Substitutions in a minibinder against RNAse III

The target is RNAse III from Eurotiales, possibly a single domain of it.

Target sequence: MTITSTLEDGRIQAVEGIIGYRFVDETLLREALQAAGYSYPIDGNKNLALVGDAALRLVLVSDGYKRHVFKGREEISERGMINNVLSATGSNANLAQVGFQNGLDRFIYTNPSQAGVVSKGVMATTIEAILGAVYMDSNSDIRIVREVAAVLGLSWPDLPN

Starting binder sequence: MSEEQKRFLRLFRRGVEFMRRVIRENRGSPKLEKWRADFETFVEARREAFLELPESEMQAVLDELAALD

Modelled complex:
């Protein structure tokens, strides 16, 4: 018996532990974990990913606004600073890195013909879909999305040393 | 330990810590029995893989869990 086969049981609970959130509607998380092409219809988790992309952007923008209001001016414009964080933190590369670092690849449902390989694109979309599922399950509570994003490592970076 | 075992252990510790915290902090919740059952399901599904770890690693986890009680 391999370690991989035992992880299929309790998959939802394992992901909840990674992200620090207990779903009221576990079907939302199950949907978020379905990569496009896993099942019919082919879209998989892409609709939840749209929700999550918007929610993450809102978290980052609002946190950025709050930081600049209390800390005064930087050498670059407030809007430029926020755009830099959105580009870096919300990039497919960073989202994929976050997902792999948190060990989420083992829990994604992928097309069996791909032999369980999770691409960077699939991982990035899945991270967004998980955040979208949290948003929908929490009854649109952006504060909870902020907390989950922080647990995953998707928050405003500390200032450069 | 193998890289697969290291990854298993990291995820196992994280899941156990989270679920025990949820149960501990919500003893009055109407969902408590579900959360206890979920914890038992999570642990039982991973019992065999946990018992395959080197003894020193198993003991470290057991000591950590005892400290959480």
């Amino acid at each position: 018996m391999t370690i991989t086969s035992t992880l299929e049981d309790g998959r939802i609970q394992a992901v909840e532990g990674i992200i620090g959130y207990r779903f009221v509607d576990e079907t939302l998380l199950r949907e978020a974990l379905q990569a496009a092409g896993y099942s019919y219809p082919i879209d998989g988790n892409k609709n939840l990913a749209l929700v999550g992309d918007a929610a993450l952007r809102l978290v980052l923008v609002s946190d950025g606004y709050k930081r600049h209001v209390f800390k005064g001016r930087e050498e670059i414009s407030e809007r430029g600073m926020i755009n830099n964080v959105l580009s870096a933190t919300g990039s497919n590369a960073n989202l994929a890195q976050v997902g792999f670092q948190n060990g989420l690849d083992r829990f994604i449902y992928t097309n069996p013909s791909q032999a369980g390989v999770v691409s960077k694109g699939v991982m990035a979309t899945t991270i967004e879909a998980i955040l979208g599922a949290v948003y929908m399950d929490s009854n649109s509570d952006i504060r909870i999305v902020r907390e989950v994003a922080a647990v995953l490592g998707l928050s405003w970076p500390d200032l450069p040393n | 330990m193998s890289e697969e075992q290291k990854r298993f252990l990291r995820l196992f510790r994280r899941g156990v810590e989270f679920m025990r915290r949820v149960i501990r902090e919500n003893r009055g919740s109407p969902k408590l029995e579900k959360w206890r059952a979920d914890f038992e399901t999570f642990v039982e599904a991973r019992r065999e893989a946990f018992l395959e770890l080197p003894e020193s690693e198993m003991q470290a986890v057991l000591d950590e869990l005892a400290a959480l009680d």

All structures and binding effects here are predicted rather than measured, and they may be mistaken.

1. The starting binder is the first template, the best design so far on which each candidate is built. Is methionine in place of its Phe18, with serine in place of Asp38, beneficial, detrimental or neutral? Detrimental, by prediction. Phe18, on helix 1, lies against the target's Glu16, Gly17, Gly20, Tyr21 and Arg22, while Asp38, on helix 2, forms a salt bridge with that same arginine. The candidate cannot be placed reliably on the target. Losing either the broad ring or the negative charge could be responsible.

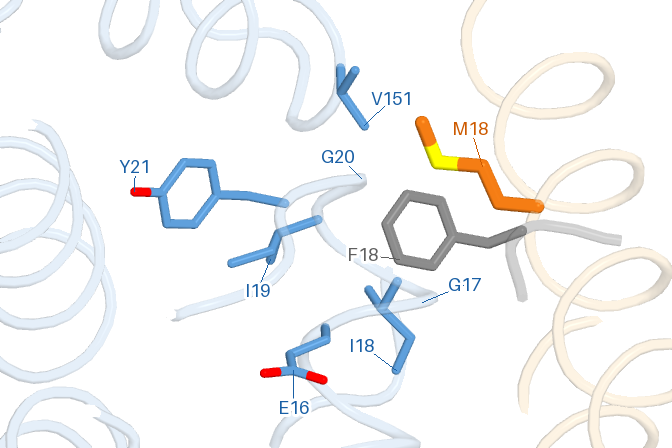
Methionine in place of Phe18, with the old side chain gray, the new one orange, and target residues including Glu16, Gly17, Gly20 and Tyr21 blue. These views use one predicted model apiece and draw its polar contacts as dashes; some don't hold up in repeat predictions, and the text doesn't count them.

2. Does tryptophan in place of Phe42, with leucine in place of Ala49, push affinity up or down? Down, the prediction says. Phe42 rests on the target's Gln13 and Ala14, and Ala49 only grazes target Ile3. Both substitutions add bulk to helix 2 and may crowd the interface, though no dependable complex emerges to show it.

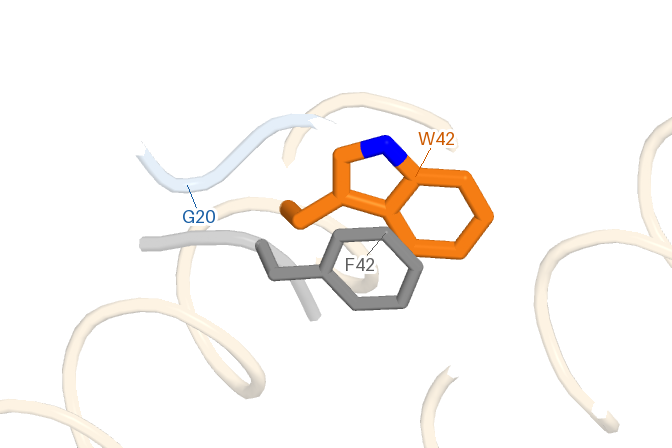
Tryptophan in place of Phe42, shown with target Gly20.

3. Were the binder to carry methionine in place of Arg14 and leucine in place of Asp38, how would it fare? Likely worse than the template. Arg14 hydrogen-bonds to the target's Asn102 and to the backbone of its Ile18, and Asp38 pairs with target Arg22. Hydrophobic side chains cannot reproduce these polar links, which may be why the candidate has no well-defined binding position.

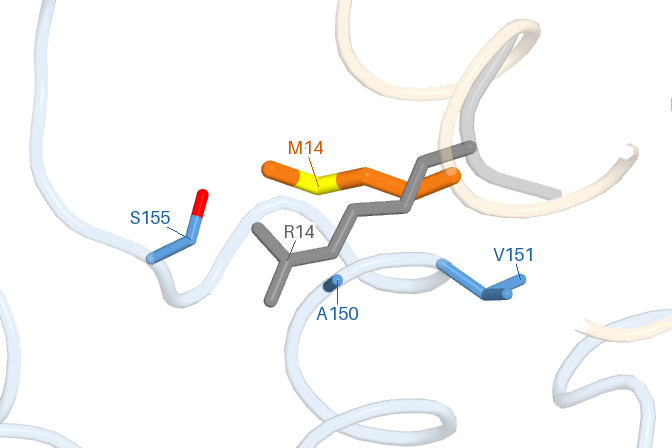
Methionine in place of Arg14, with target Ala150, Val151 and Ser155.

4. Which word fits glutamate in place of Arg7 plus phenylalanine in place of Leu11: beneficial, detrimental or neutral? The computed effect is detrimental. Arg7 makes a salt bridge with target Asp105 and a hydrogen bond to the backbone of target Gly103, while Leu11 sits against the target's Ile18 and Phe107. The candidate's placement is uncertain. The reversed charge might repel Asp105, or the ring might be too large for the space leucine occupies.

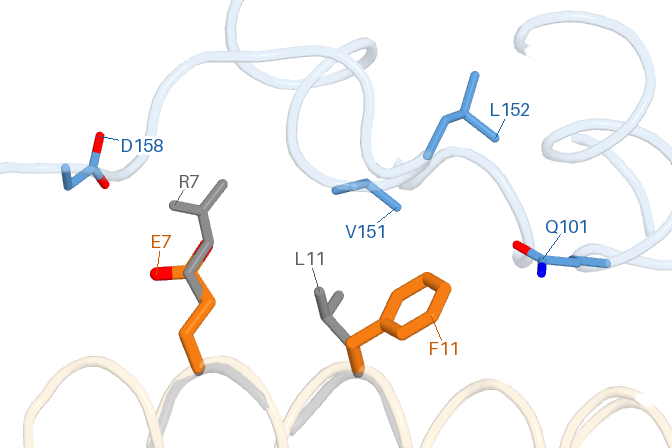
Phenylalanine in place of Leu11 and glutamate in place of Arg7, with target Gln101, Val151, Leu152 and Asp158.

5. Which way does affinity move with valine in place of both Leu11 and Trp35? Up, by a large predicted margin. Val11 keeps leucine's contacts with target Ile18 and Phe107, whereas Val35 hardly reaches target Arg22, on which the tryptophan lies. Packing also lapses between binder Arg7 and target Arg106, and between binder Met19 and target Gln13. These contacts do not explain the gain, and neither valine can be credited alone. This candidate becomes the template.

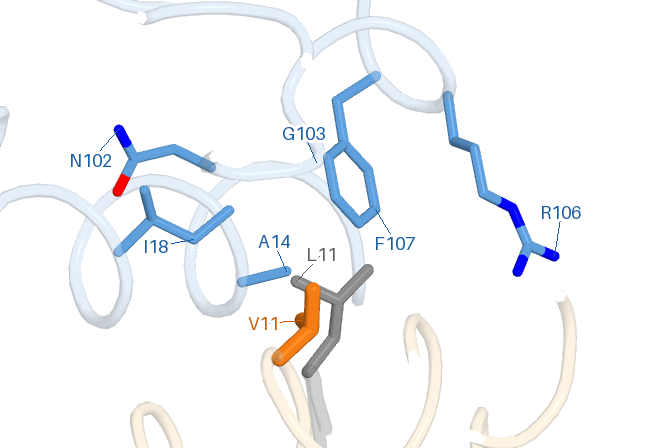
Valine in place of Leu11, among target residues including Ile18, Asn102 and Phe107.

6. How would a binder with glutamine in place of both Val35 and Asp38 compare with the template? It is expected to do far worse. Val35 has little contact to lose, but Asp38 lies against target Gln13 and Arg22 and pairs with the arginine's charge. A neutral amide cannot form that salt bridge, a plausible reason why no convincing complex appears, although the substitution at 35 may contribute.

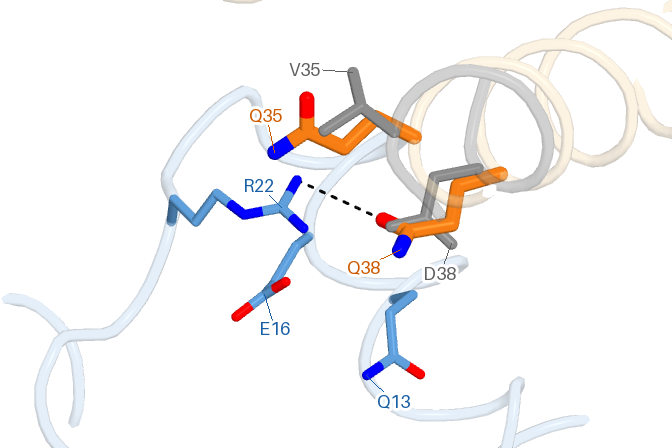
Glutamine in place of Asp38 and Val35, with target Gln13, Glu16 and Arg22.

7. Is glutamine in place of Thr41, together with phenylalanine in place of Arg46, beneficial, detrimental or neutral? Strongly beneficial, as modelled. Thr41 touches target Asp9, while the longer Gln41 hydrogen-bonds to the backbone of target Gly10 and leans on target Gln13. Arg46 only skims the surface, but Phe46 settles onto the target's Ala14, Ile18 and Phe107, a hydrophobic patch that should suit an aromatic ring. The binder also shifts, so that its Arg7 gives up the salt bridge to target Asp105 and its Arg14 gains a hydrogen bond to the backbone of target Val151. Either substitution may drive the gain, and both enter the template.

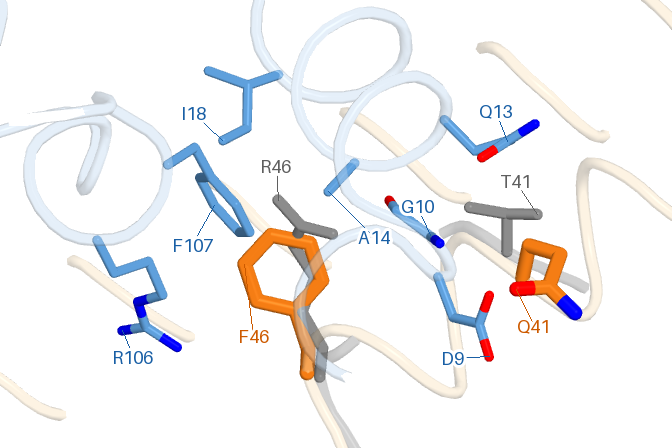
Phenylalanine in place of Arg46 and glutamine in place of Thr41, with target residues including Gly10, Gln13, Ala14, Ile18 and Phe107.

8. Does threonine in place of Phe18 raise affinity or lower it? It lowers predicted affinity sharply. The ring covers the target loop of Gly20, Tyr21 and Arg22, and without it the binder finds no settled position. This lone substitution shows that position 18 matters in its own right, probably because a small polar side chain cannot span the backbone left open by glycine.

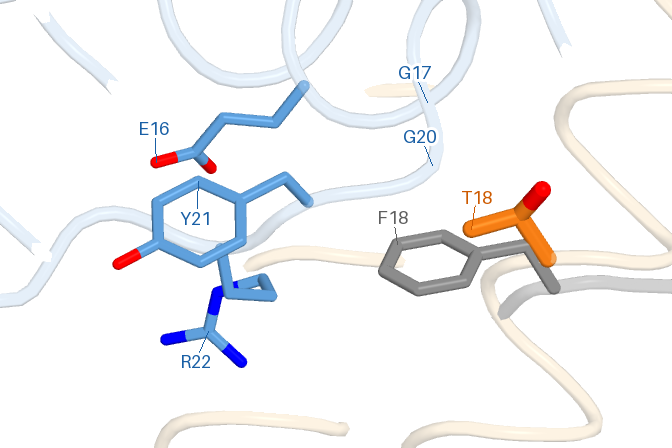
Threonine in place of Phe18, with target Glu16, Gly17, Gly20, Tyr21 and Arg22.

9. Were arginine put in place of binder Val22 and threonine in place of Gln41, how would the candidate fare? Likely worse than the template. The new arginine touches the target's Arg22, as the valine does, but brings like charges together, and binder Asp38 loses its salt bridge to that target residue. Thr41 contacts target Gly10 and Gln13 without glutamine's hydrogen bond. The disturbed charge pairing seems the likelier cause, though this pair cannot establish it.

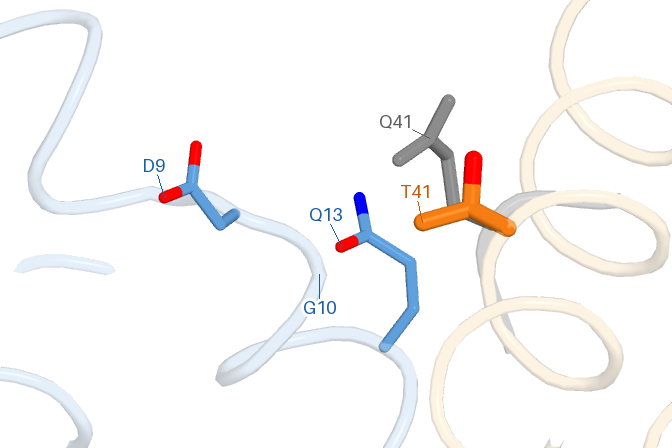
Threonine in place of Gln41, with target Asp9, Gly10 and Gln13.

10. Would you call valine in place of Phe18, with histidine in place of Asp38, beneficial, detrimental or neutral? Severely detrimental, according to the prediction. The template holds target Arg22 with both ring and acid, and Asp38 also hydrogen-bonds to target Gln13. Valine is much smaller than phenylalanine and histidine lacks the negative charge, so both holds presumably suffer. No trustworthy bound arrangement is found.

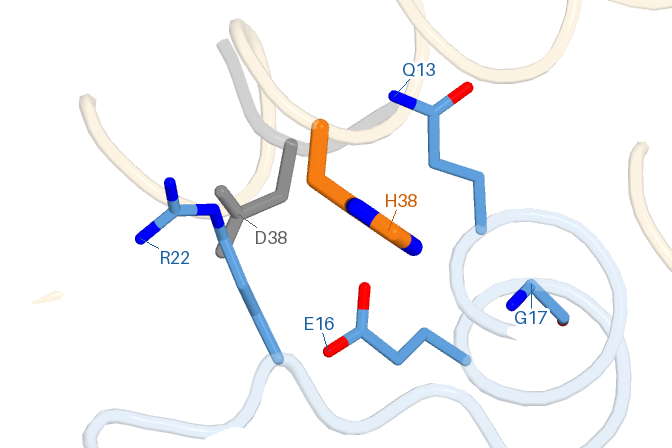
Histidine in place of Asp38, with target Gln13, Glu16, Gly17 and Arg22.

11. Is affinity pushed up or down by aspartate in place of Phe18 and lysine in place of Ala45? Far down, as computed, with the binding geometry unresolved. Aspartate removes the ring from the target loop and may put a negative charge near target Glu16. Ala45 fits against target Gly10, where a long, charged lysine could be hard to accommodate.

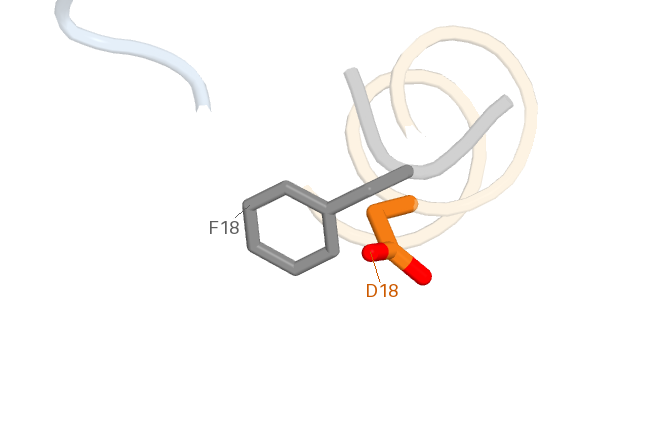
Aspartate in place of Phe18, with no target residue near enough to draw.

12. How would the binder do with alanine in place of Val11 and histidine in place of Phe46? It is predicted to fall far below the template. Val11 contacts target Ile18 and Asn102, and Phe46 covers target Ala14, Ile18 and Phe107. The candidate has no clear docking position, perhaps because shrinking one side chain and making the other polar weakens the cover over Ile18 from both helices at once.

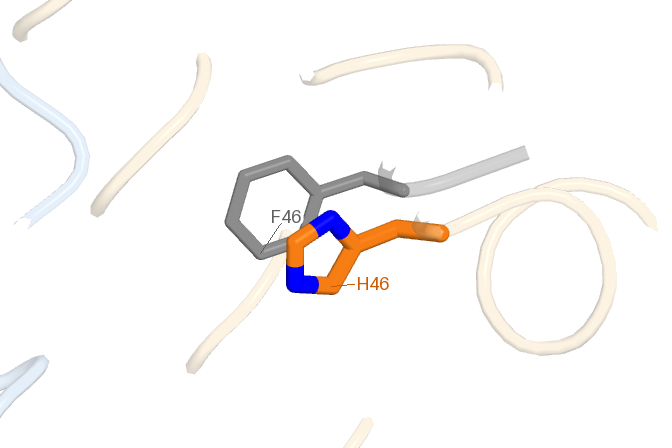
Histidine in place of Phe46, with no target residue within drawing range.

13. Is proline in place of Leu51 beneficial, detrimental or neutral? Beneficial, by prediction. Leu51, in the loop after helix 2, has no lasting contact with the target, and Pro51 merely brushes target Arg106. Elsewhere, binder Arg7 gains a hydrogen bond to the backbone of target Gln101, and binder Phe8 and Met19 meet target Gly103 and Arg22, respectively. In exchange, Val11 leaves target Asn102, and Phe46 leaves target Ala14 and Phe107. Proline restricts the backbone and may help by adjusting how the helices sit. It is carried into the template.

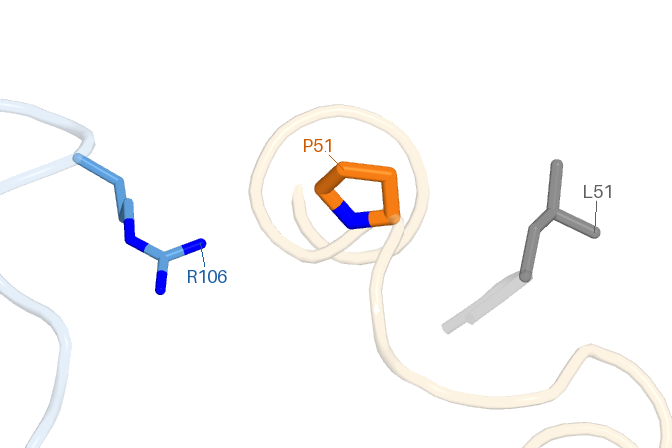
Proline in place of Leu51, shown with target Arg106.

14. In which direction do serine in place of Gly15 and asparagine in place of Gln41 move affinity? Neither, it seems from the prediction. Gly15 scarcely meets target Gly17, whereas Ser15 hydrogen-bonds to the backbone of target Gly17 and Ile18. Position 41 trades target Gln13 for Asp9. The new bonds may only repay the cost of displacing water, or the two substitutions may cancel. The template stands.

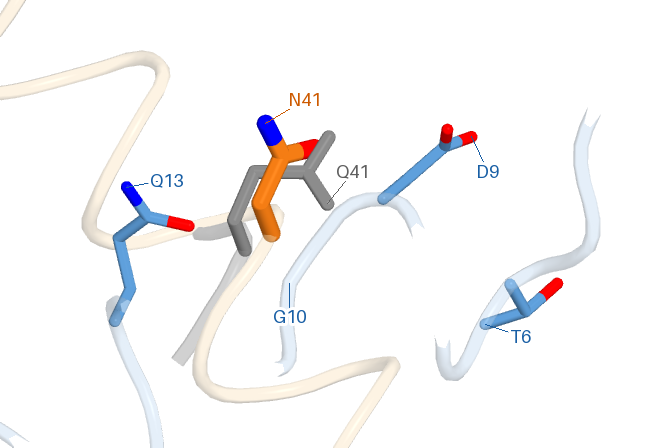
Asparagine in place of Gln41, with target Thr6, Asp9, Gly10 and Gln13.

15. Were the binder given methionine in place of Phe42 and alanine in place of Phe46, how would it compare? Likely on par with the template, which is kept. Met42 preserves contact with target Gln13 and Ala14, though not Gly17, so a flexible hydrophobic chain appears adequate. Ala46 no longer reaches the target, but Phe46 in this template rests only on target Ile18, which may explain why the ring can be spared.

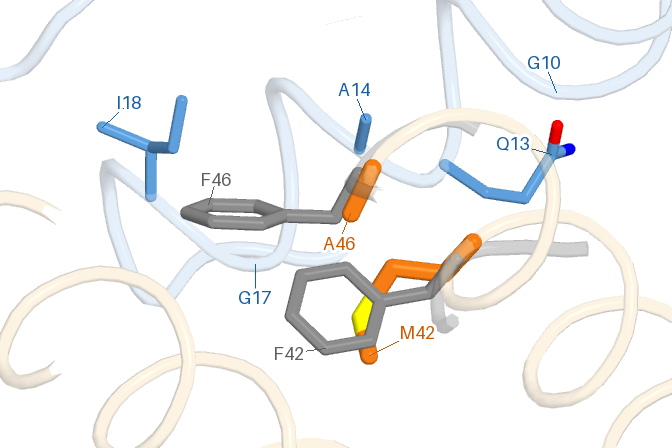
Methionine in place of Phe42 and alanine in place of Phe46, with target Gly10, Gln13, Ala14, Gly17 and Ile18.

16. Does arginine in place of Glu17, with threonine in place of Gln41, count as beneficial, detrimental or neutral? Neutral, as modelled, and neither is retained. Binder position 17 makes no sustained contact with either charge. Thr41 keeps glutamine's contact with target Gln13 and adds target Gly10. This tolerance for threonine points to the added arginine as the problem in candidate 9, although the templates differ.

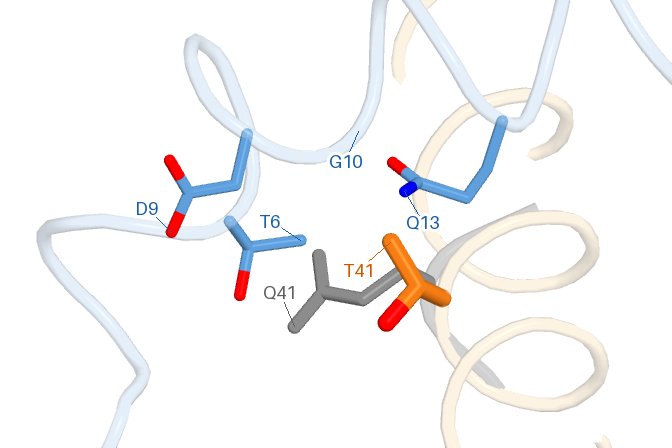
Threonine in place of Gln41, with target Thr6, Asp9, Gly10 and Gln13.

17. Does affinity rise or fall with tyrosine in place of Arg7 and aspartate in place of Glu52? It is expected to stay about level. Arg7 hydrogen-bonds to the backbone of target Gln101, which Tyr7 only grazes, and the shorter Asp52 loses the salt bridge from the binder's loop to target Arg106. These links may be worth little because water competes for them. The template is unchanged.

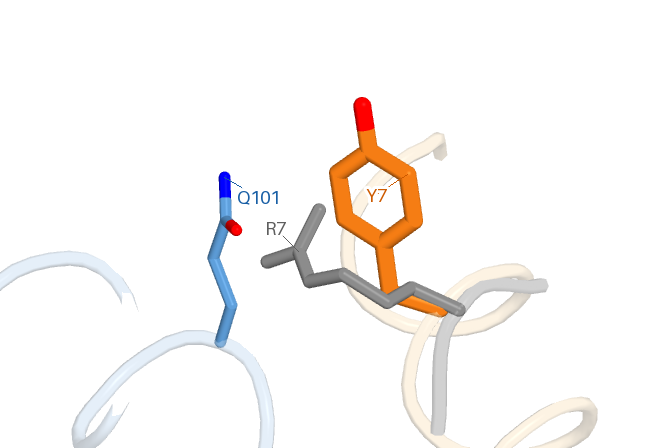
Tyrosine in place of Arg7, shown with target Gln101.

The best design overall is candidate 13, which carries Val11, Val35, Gln41, Phe46 and Pro51. Its interface is confidently modelled, and it is predicted to do far better than the starting binder.

Its sequence: MSEEQKRFLRVFRRGVEFMRRVIRENRGSPKLEKVRADFEQFVEAFREAFPELPESEMQAVLDELAALD

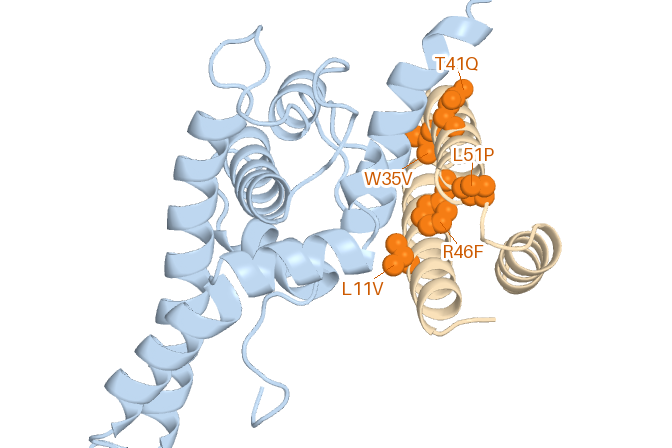
The whole final complex, with the target pale blue, the binder pale orange, and side chains that differ from the start as orange spheres.

The predictions favor a binder that lays two helices across the target's stretch from Gly10 to Arg22 and its neighboring segment from Gln101 to Phe107. The clearest preference is for phenylalanine at binder position 18, over the target's Gly20 to Arg22 loop. Aspartate at 38, paired with target Arg22, and arginine at 14, bonded to the target's backbone and Asn102, also appear important, although both are replaced only alongside other residues.

Around these, the predictions favor valines at binder positions 11 and 35 taken together, a sizable hydrophobic side chain such as phenylalanine or methionine at 42, and proline at 51. Gln41 and Phe46 help as a pair, yet once Pro51 is present, candidates with threonine or asparagine at 41, or alanine at 46, hold level. Binder Ala49 and Phe50 complete the interface against target Arg106 and Phe107, while positions 7, 17 and 52 show some latitude.

The predictions disfavor removing the ring at 18 and, on the less certain evidence of paired substitutions, removing the charge at 14 or 38, placing a positive charge at binder position 22 beside target Arg22, adding bulk at 11, 42, 45 or 49, and weakening the hydrophobic contacts at 11 and 46 together.